The target is a CspA family cold shock protein from Alphaproteobacteria, or possibly one domain of it. Proteins of this family typically bind single-stranded nucleic acids.

Target sequence: MPPQVVGQGKGTVKFFNGQKGFGFIVRDDGGEDVFVHISAVEQAGLTGLAEGQPLEFTLVDRGGRVSATDLKIEGEPLPVQERAPREPRAGGGGFGGGPQRQLTGEKAQGTVKFFNAMKGFGFISRDDGQPDAFVHISAVERAGLAGLNEGDRVEFELEVDRRGKTAAVNLQPIQ

Starting design, a 78-residue helical minibinder: QSPYSNLDGFSRKELRYMFYALEADVIDTYNELMRAEREGDKKKIKKAKRDFDEAAEEIGEWNKNMRKKPYYYEFFNQ

Here is the predicted structure of the unmutated complex.
């Protein structure tokens, strides 16, 4: 679904991580903090945002989540502190494998948003309105399927890792 | 290696789905961290921080590799 404008706001930058490309803004109206992506910062002609920077923004709904766009800063922007370059953490990825994943016992139905066989994963839009389910090529192969196509209807079970992220497993085509 | 460390071979439509999913994951894990901090439950805070850090790493990898695309700025203009 295309992004939809849901309002306008004013707030103060809580933090912005230029290396990761996102930050959060504390709203003046007491609402929940609002996500801002580096693309919106760059579209405003800025290289980053300083903690404490007051600003105005447009609120958009993207995929069921609200984000800030169309950033406006009155007057001179606060200096953005340059952080020392951070080395990527070698071996900093978590171990995720084997028996640490648990089936939830829940079955769901959905529609394949995409599946890229060369990269080995895709996403399934769920009929129940829950967040899209990640699907790895191994689950597709275990189901005996040659692949998945956008628009394919599937029934699947949910597997949850230690982080609480869900993945679709035990796929079965449906109509 | 994260599934976002190499973005070659994805269509722009696929990259947009990935972006929205990563954005949602960051927002969801951040909100859970904020709730855990308000409650003061040290175990929940530790788990939520780990979850947020992992989501932040994933979107960070996607952003880094997406910037290599010649259509990077056009992609975000819709």
């Amino acid at each position: 679904m295309p992004p939809q404008v849901v309002g306008q706001g004013k707030g103060t930058v809580k933090f912005f991580n230029g290396q990761k490309g996102f930050g959060f803004i504390v709203r003046d109206d007491g609402g929940e903090d609002v996500f801002v992506h580096i693309s919106a910062v760059e579209q405003a002609g800025l290289t980053g945002l300083a903690e404490g920077q007051p600003l105005e923004f447009t609120l958009v709904d993207r995929g069921g989540r609200v984000s800030a766009t169309d950033l406006k800063i009155e007057g001179e922007p606060l200096p953005v502190q340059e952080r020392a370059p951070r080395e990527p953490r070698a071996g900093g990825g978590g171990f995720g494998g084997g028996p640490q994943r648990q089936l939830t016992g829940e079955k769901a139905q959905g529609t394949v948003k995409f599946f890229n066989a060369m990269k080995g994963f895709g996403f399934i839009s769920r009929d129940d309105g829950q967040p899209d389910a990640f699907v790895h090529i191994s689950a597709v192969e275990r189901a005996g399927l040659a692949g998945l196509n956008e628009g394919d209807r599937v029934e699947f079970e949910l597997e949850v890792d230690r982080r609480g992220k869900t993945a679709a497993v035990n796929l079965q085509p449906i109509q | 290696q994260s599934p976002y460390s190499n973005l070659d071979g994805f269509s722009r439509k696929e990259l947009r789905y990935m972006f929205y999913a990563l954005e949602a994951d960051v927002i969801d894990t951040y909100n859970e961290l904020m709730r855990a901090e308000r409650e003061g439950d040290k175990k929940k805070i530790k788990k939520a921080k780990r979850d947020f850090d992992e989501a932040a790493e994933e979107i960070g990898e996607w952003n880094k590799n997406m910037r290599k695309k010649p259509y990077y700025y056009e992609f975000f203009n819709q």

The site spans two aromatic patches on the target's strands, one formed by Phe22, Phe24 and Phe35 and the other by Phe114, Phe121 and Phe123, with lysines and arginines around them. All structures and outcomes here are computed predictions about the interface, not measurements. Each trial mutates the binder and is compared with the parent, the best design so far.

In trial 1, Asp25Ser and Ile27Leu together seem to diminish predicted affinity. In the parent, helix 1 residue Asp25 forms a salt bridge with target Lys165, and Ile27 rests against target Phe35 and Arg65. The variant cannot be placed reliably, so the lost charge and the altered branching both remain possible causes.

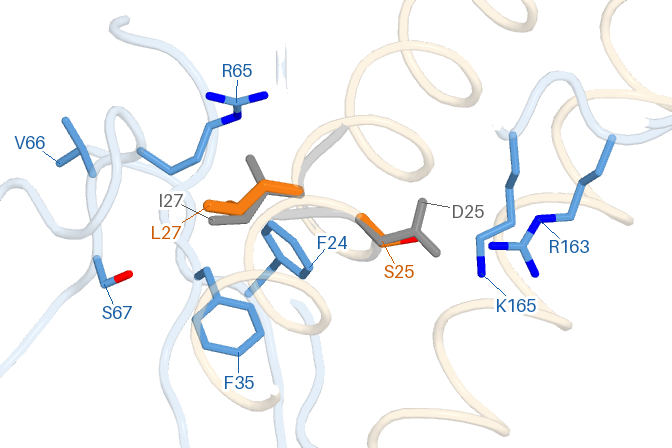
Asp25Ser and Ile27Leu laid onto the parent's pose near target Phe35, Arg65 and Lys165, with old side chains gray, new ones orange and target residues blue. The close-ups each come from a single predicted structure, whose polar contacts are dashed; some don't hold up in repeat predictions, and the text doesn't count them.

For trial 2, the model says Phe10Ala with Glu54Ala leaves the interface about as strong. Binder loop residue 10 gives up target Asn116 and Phe121 and only grazes Lys119. On helix 2, Ala54 still touches target Arg163, without the salt bridge. New contacts, such as binder Pro3 with target Phe134, may compensate. The parent is kept.

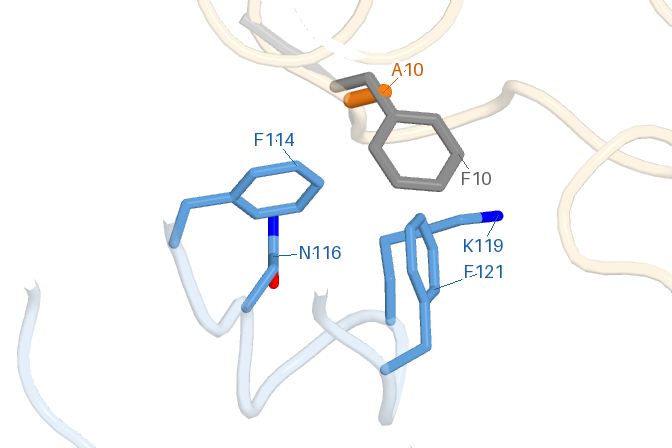
Phe10Ala with target Phe114, Asn116, Lys119 and Phe121.

Trial 3 introduces Gly9Thr, Phe10Tyr and Tyr30Asp, and the predicted outcome for binding is a decline. No dependable pose emerges. In the parent, the backbone of Gly9 hydrogen-bonds to target Asn116, and Tyr30 on helix 1 lies against target Phe24 and Asp33. An aspartate there could repel Asp33, though the loop mutations may also contribute.

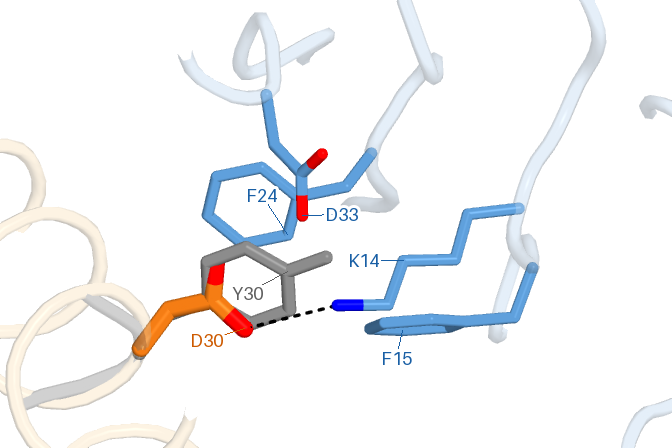
Tyr30Asp with target Lys14, Phe15, Phe24 and Asp33.

In trial 4, Tyr17Lys and Met34Leu seem to leave computed affinity intact. Binder residue 17 loses its contacts with target Lys113 and Phe114, while residue 34 stays marginal to the interface. Other helix 1 contacts also vanish, so the contacts do not explain the tolerance. The parent stands.

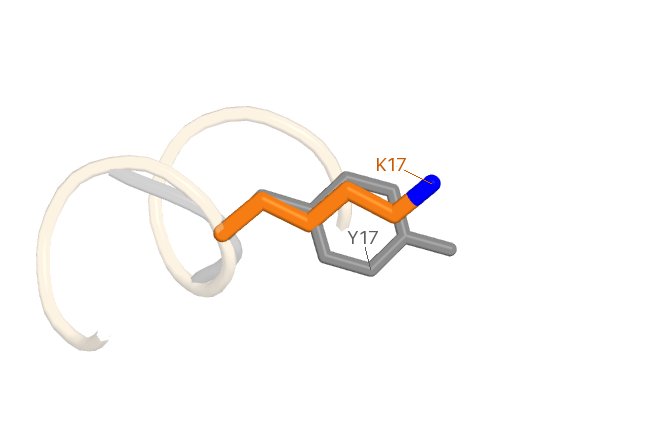
Tyr17Lys, with the old binder laid onto the new pose and no target residue near enough to draw.

The model says trial 5, Tyr20Glu with Ala24Ser, weakens the interface. The parent's Tyr20 and Ala24 lean on target Arg62 and Arg65, respectively. Both replacements are more polar, but the variant's pose is too uncertain to show which matters.

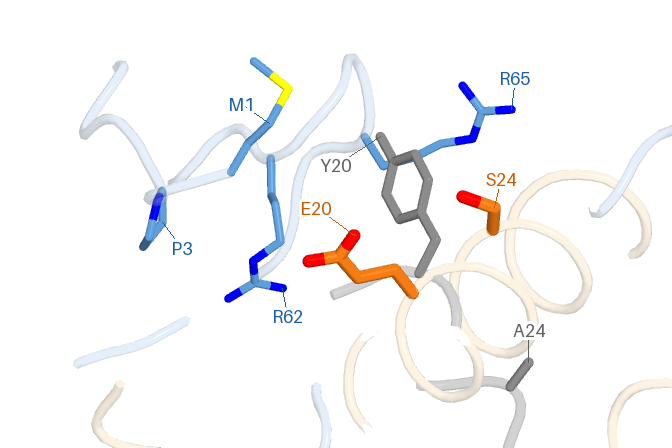
Tyr20Glu and Ala24Ser with target Arg62 and Arg65.

Trial 6 makes Tyr20Arg, Tyr30Phe and Glu57Asp, with essentially no change in predicted binding. Binder Phe30 loses the hydrogen bonds to target Lys14 and Asp33 but still touches them and Phe24, and adds Phe15, suggesting that the ring matters more than the hydroxyl. Binder Arg20 brings a like charge near target Arg62, and Asp57 keeps the salt bridge to target Lys20. None is carried forward.

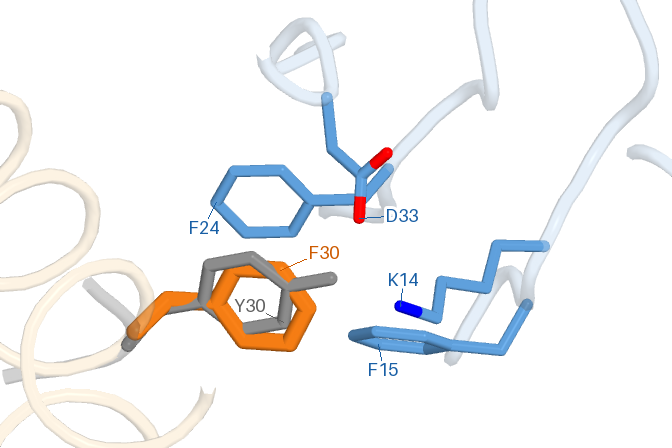
Tyr30Phe with target Lys14, Phe15, Phe24 and Asp33.

In trial 7, Ala21Tyr and Glu23Met seem to enhance predicted affinity greatly. On helix 1, Ala21 touches only target Phe123, whereas tyrosine also reaches Asp132 and Lys165. Binder Met23 gives up glutamate's salt bridge to target Arg62 and hydrogen bond to Ser67, but lies against Phe35 and Arg62. Filling space at one position and avoiding a buried charge at the other may both help. This variant becomes the parent.

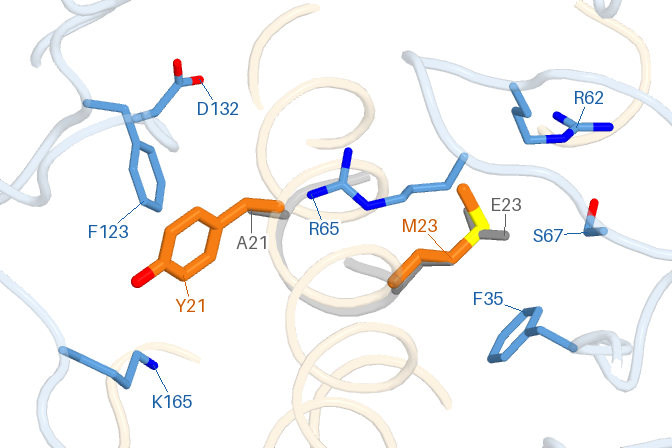
Ala21Tyr and Glu23Met with target Phe35, Arg62, Phe123, Asp132 and Lys165.

For trial 8, the model says Met18Ile, Asp51Phe and Glu57Arg strengthen the interface. Binder Ile18 keeps methionine's contacts with target Phe114 and Phe121, using a less flexible side chain. On helix 2, Phe51 meets target Arg163 and Gly164, where aspartate only brushed Arg163. Binder Arg57 loses the salt bridge to target Lys20 and sits near the like charge of Arg163, so it may just be tolerated. All three are carried forward.

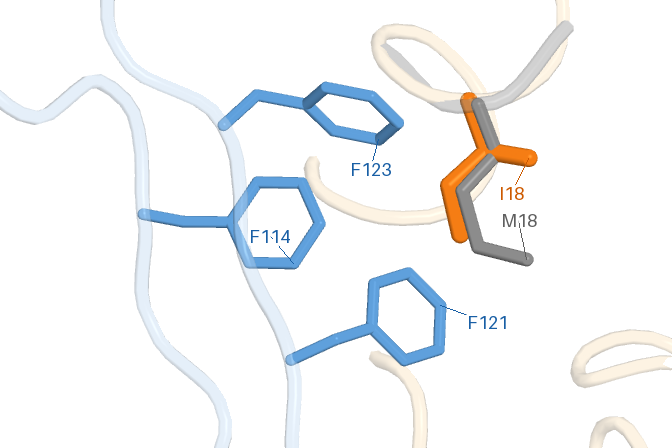
Met18Ile with target Phe114, Phe121 and Phe123.

Trial 9 brings Phe19Ser and Tyr20Asn, and predicted binding declines. Binder Ser19 no longer reaches target His37. Asn20 keeps target Arg62 but loses Gly63 and the hydrogen bond to the Met1 backbone. Removing adjacent rings probably leaves this stretch of helix 1 less well packed.

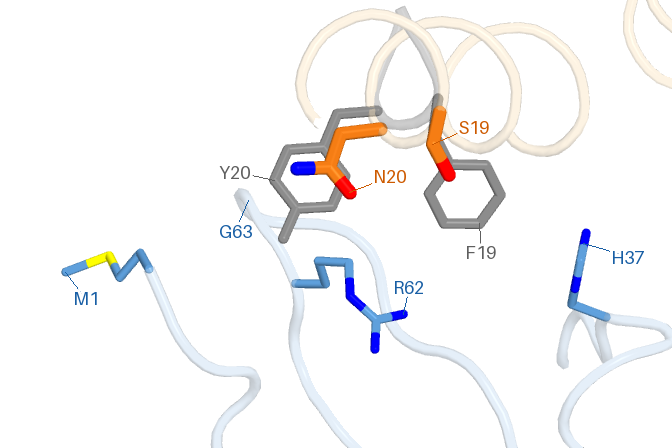
Phe19Ser and Tyr20Asn with target Met1, His37, Arg62 and Gly63.

In trial 10, Phe19Leu, Ala56Val and Tyr71Phe seem to lower computed affinity. Binder Leu19 still meets target His37, and Val56 on helix 2 adds target Lys20 to its contact with Phe22. Loop residue 71 has no lasting target contact in either form. Valine may crowd the site, or leucine may fit less well than a ring, but the contacts do not settle it.

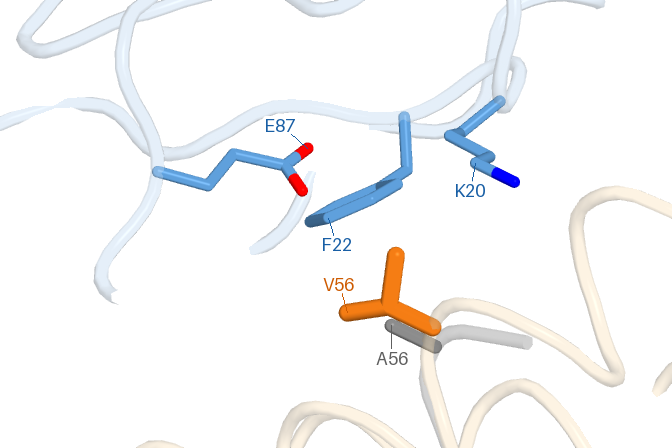
Ala56Val with target Lys20 and Phe22.

The model says trial 11, Tyr30Leu with Glu58Ile, weakens the interface severely. Binder Leu30 retains only target Phe24, losing Phe15 and the hydrogen bonds to Lys14 and Asp33. On helix 2, Ile58 cannot replace glutamate's salt bridge to target Lys165. Both losses plausibly contribute.

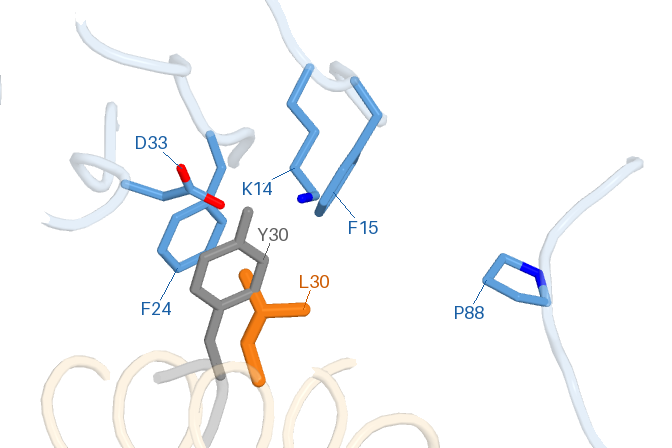
Tyr30Leu with target Lys14, Phe15, Phe24 and Asp33.

Trial 12 makes Tyr30Ile and Tyr73Arg, and the modelled outcome is a decline in binding. Binder Ile30 touches target Phe15 and Phe24 but not Lys14 or Asp33. On helix 3, Tyr73 hydrogen-bonds to target Glu42, whereas arginine finds no stable partner despite its complementary charge.

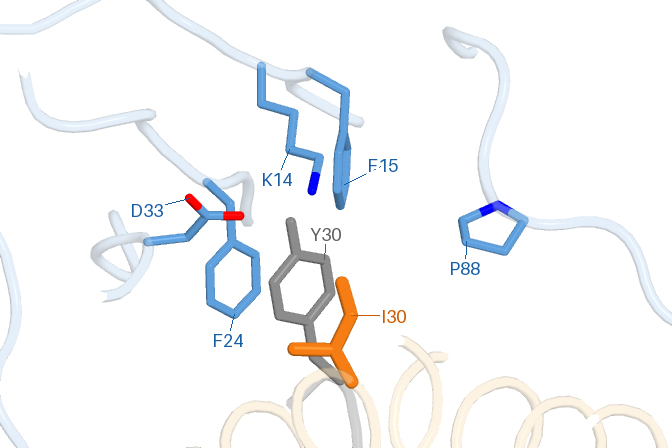
Tyr30Ile with target Lys14, Phe15, Phe24 and Asp33.

In trial 13, Met23Gln, Tyr30Ala and Phe52Gln seem to diminish predicted affinity. Binder Gln23 stays against target Phe35 and hydrogen-bonds to the Arg62 backbone. However, Ala30 keeps only target Phe24, and Gln52 on helix 2 loses target Phe22. Reduced nonpolar cover over this aromatic patch is a likely cause.

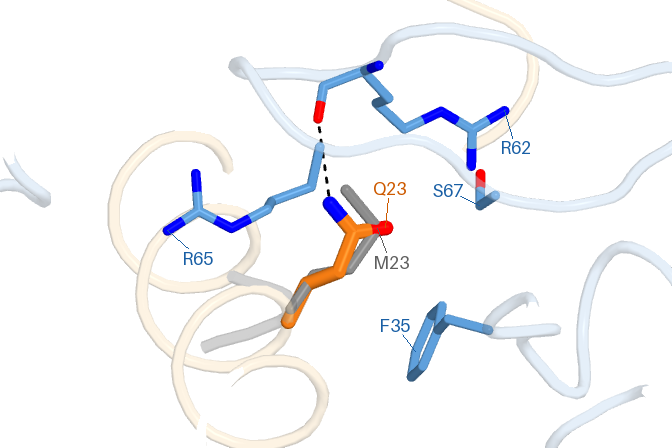
Met23Gln with target Phe35, Arg62, Arg65 and Ser67.

For trial 14, the model says Tyr20Glu, Glu37Lys and Ile59Phe leave the interface's strength intact. Binder Glu20 keeps only target Arg62, and residue 37 has no steady partner before or after. On helix 2, Phe59 adds target His37 to Phe22 and Phe35, perhaps offsetting the loss. Glu20 thus appears tolerable here, which casts some suspicion on Ala24Ser in trial 5. The parent is unchanged.

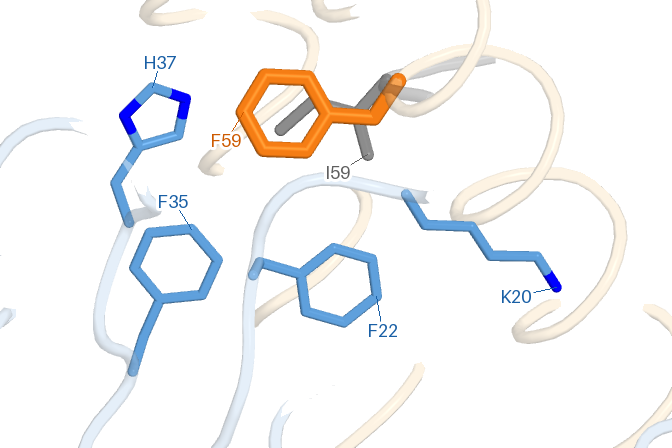
Ile59Phe with target Phe22, Phe35 and His37.

Trial 15 introduces Phe51Lys and Tyr71Phe, and predicted binding improves. Binder Lys51 keeps target Gly164 but leaves Arg163, and residue 71 still makes no consistent target contact. The contacts do not explain the gain, though lysine may better suit a position at the interface's edge. Both mutations pass to the new parent.

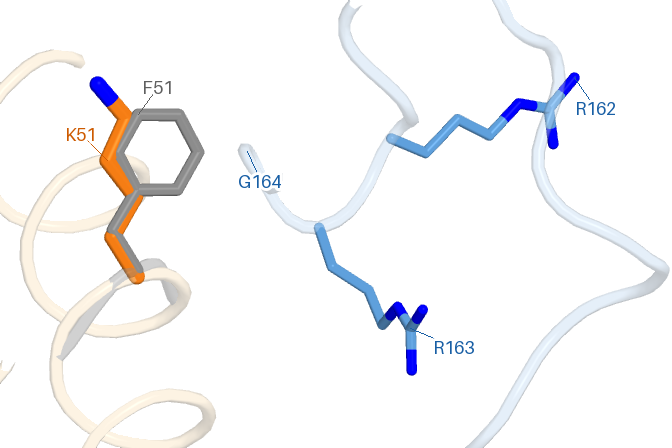
Phe51Lys with target Arg162, Arg163 and Gly164.

In trial 16, Asp8Glu and Glu14Met seem to reduce computed affinity. Binder loop residue 8 keeps its backbone hydrogen bond to target Lys119. On helix 1, Met14 still touches target Phe114 but loses glutamate's hydrogen bond to Asn116, and binder Gly9 loses its bond to Asn116 too. That polar anchor probably matters, and the parent is retained.

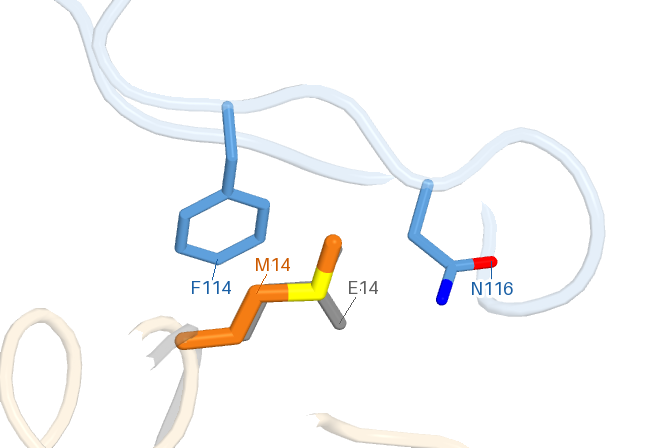
Glu14Met with target Phe114 and Asn116.

The best design comes from trial 15 and carries Met18Ile, Ala21Tyr, Glu23Met, Asp51Lys, Glu57Arg and Tyr71Phe. It is predicted to bind far better than the start, with a confidently modelled interface.

Final sequence: QSPYSNLDGFSRKELRYIFYYLMADVIDTYNELMRAEREGDKKKIKKAKRKFDEAAREIGEWNKNMRKKPFYYEFFNQ

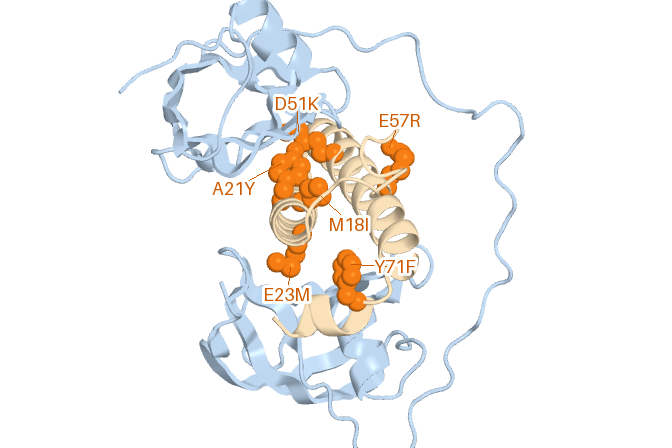
The final complex, with the target pale blue, the binder pale orange and side chains that differ from the start as orange spheres.

Since every trial combines mutations, the preferences at individual positions are inferences. The predictions favor nonpolar cover over both aromatic patches. Binder Met23, Val26, Ile27, Phe52, a small Ala56 and isoleucine or phenylalanine at 59 cover target Phe22, Phe24 and Phe35, while binder Ile18 and a large aromatic at 21 cover target Phe114, Phe121 and Phe123. Rings are also favored at binder position 30, beside target Phe24, and at 19, beside target His37.

Around these patches, the predictions favor binder acids at 25 and 58 for target Lys165, Glu14 for target Asn116, and Tyr73 for target Glu42. Binder positions 10, 17, 20 and 54 appear more forgiving. The changes to avoid are replacing the rings at 19, 30 and 52 with nonaromatic side chains, enlarging residue 56, making residue 24 polar and removing those polar anchors. A salt bridge is not always worth keeping, as the largest predicted gain includes trading the one at binder position 23 for nonpolar contact.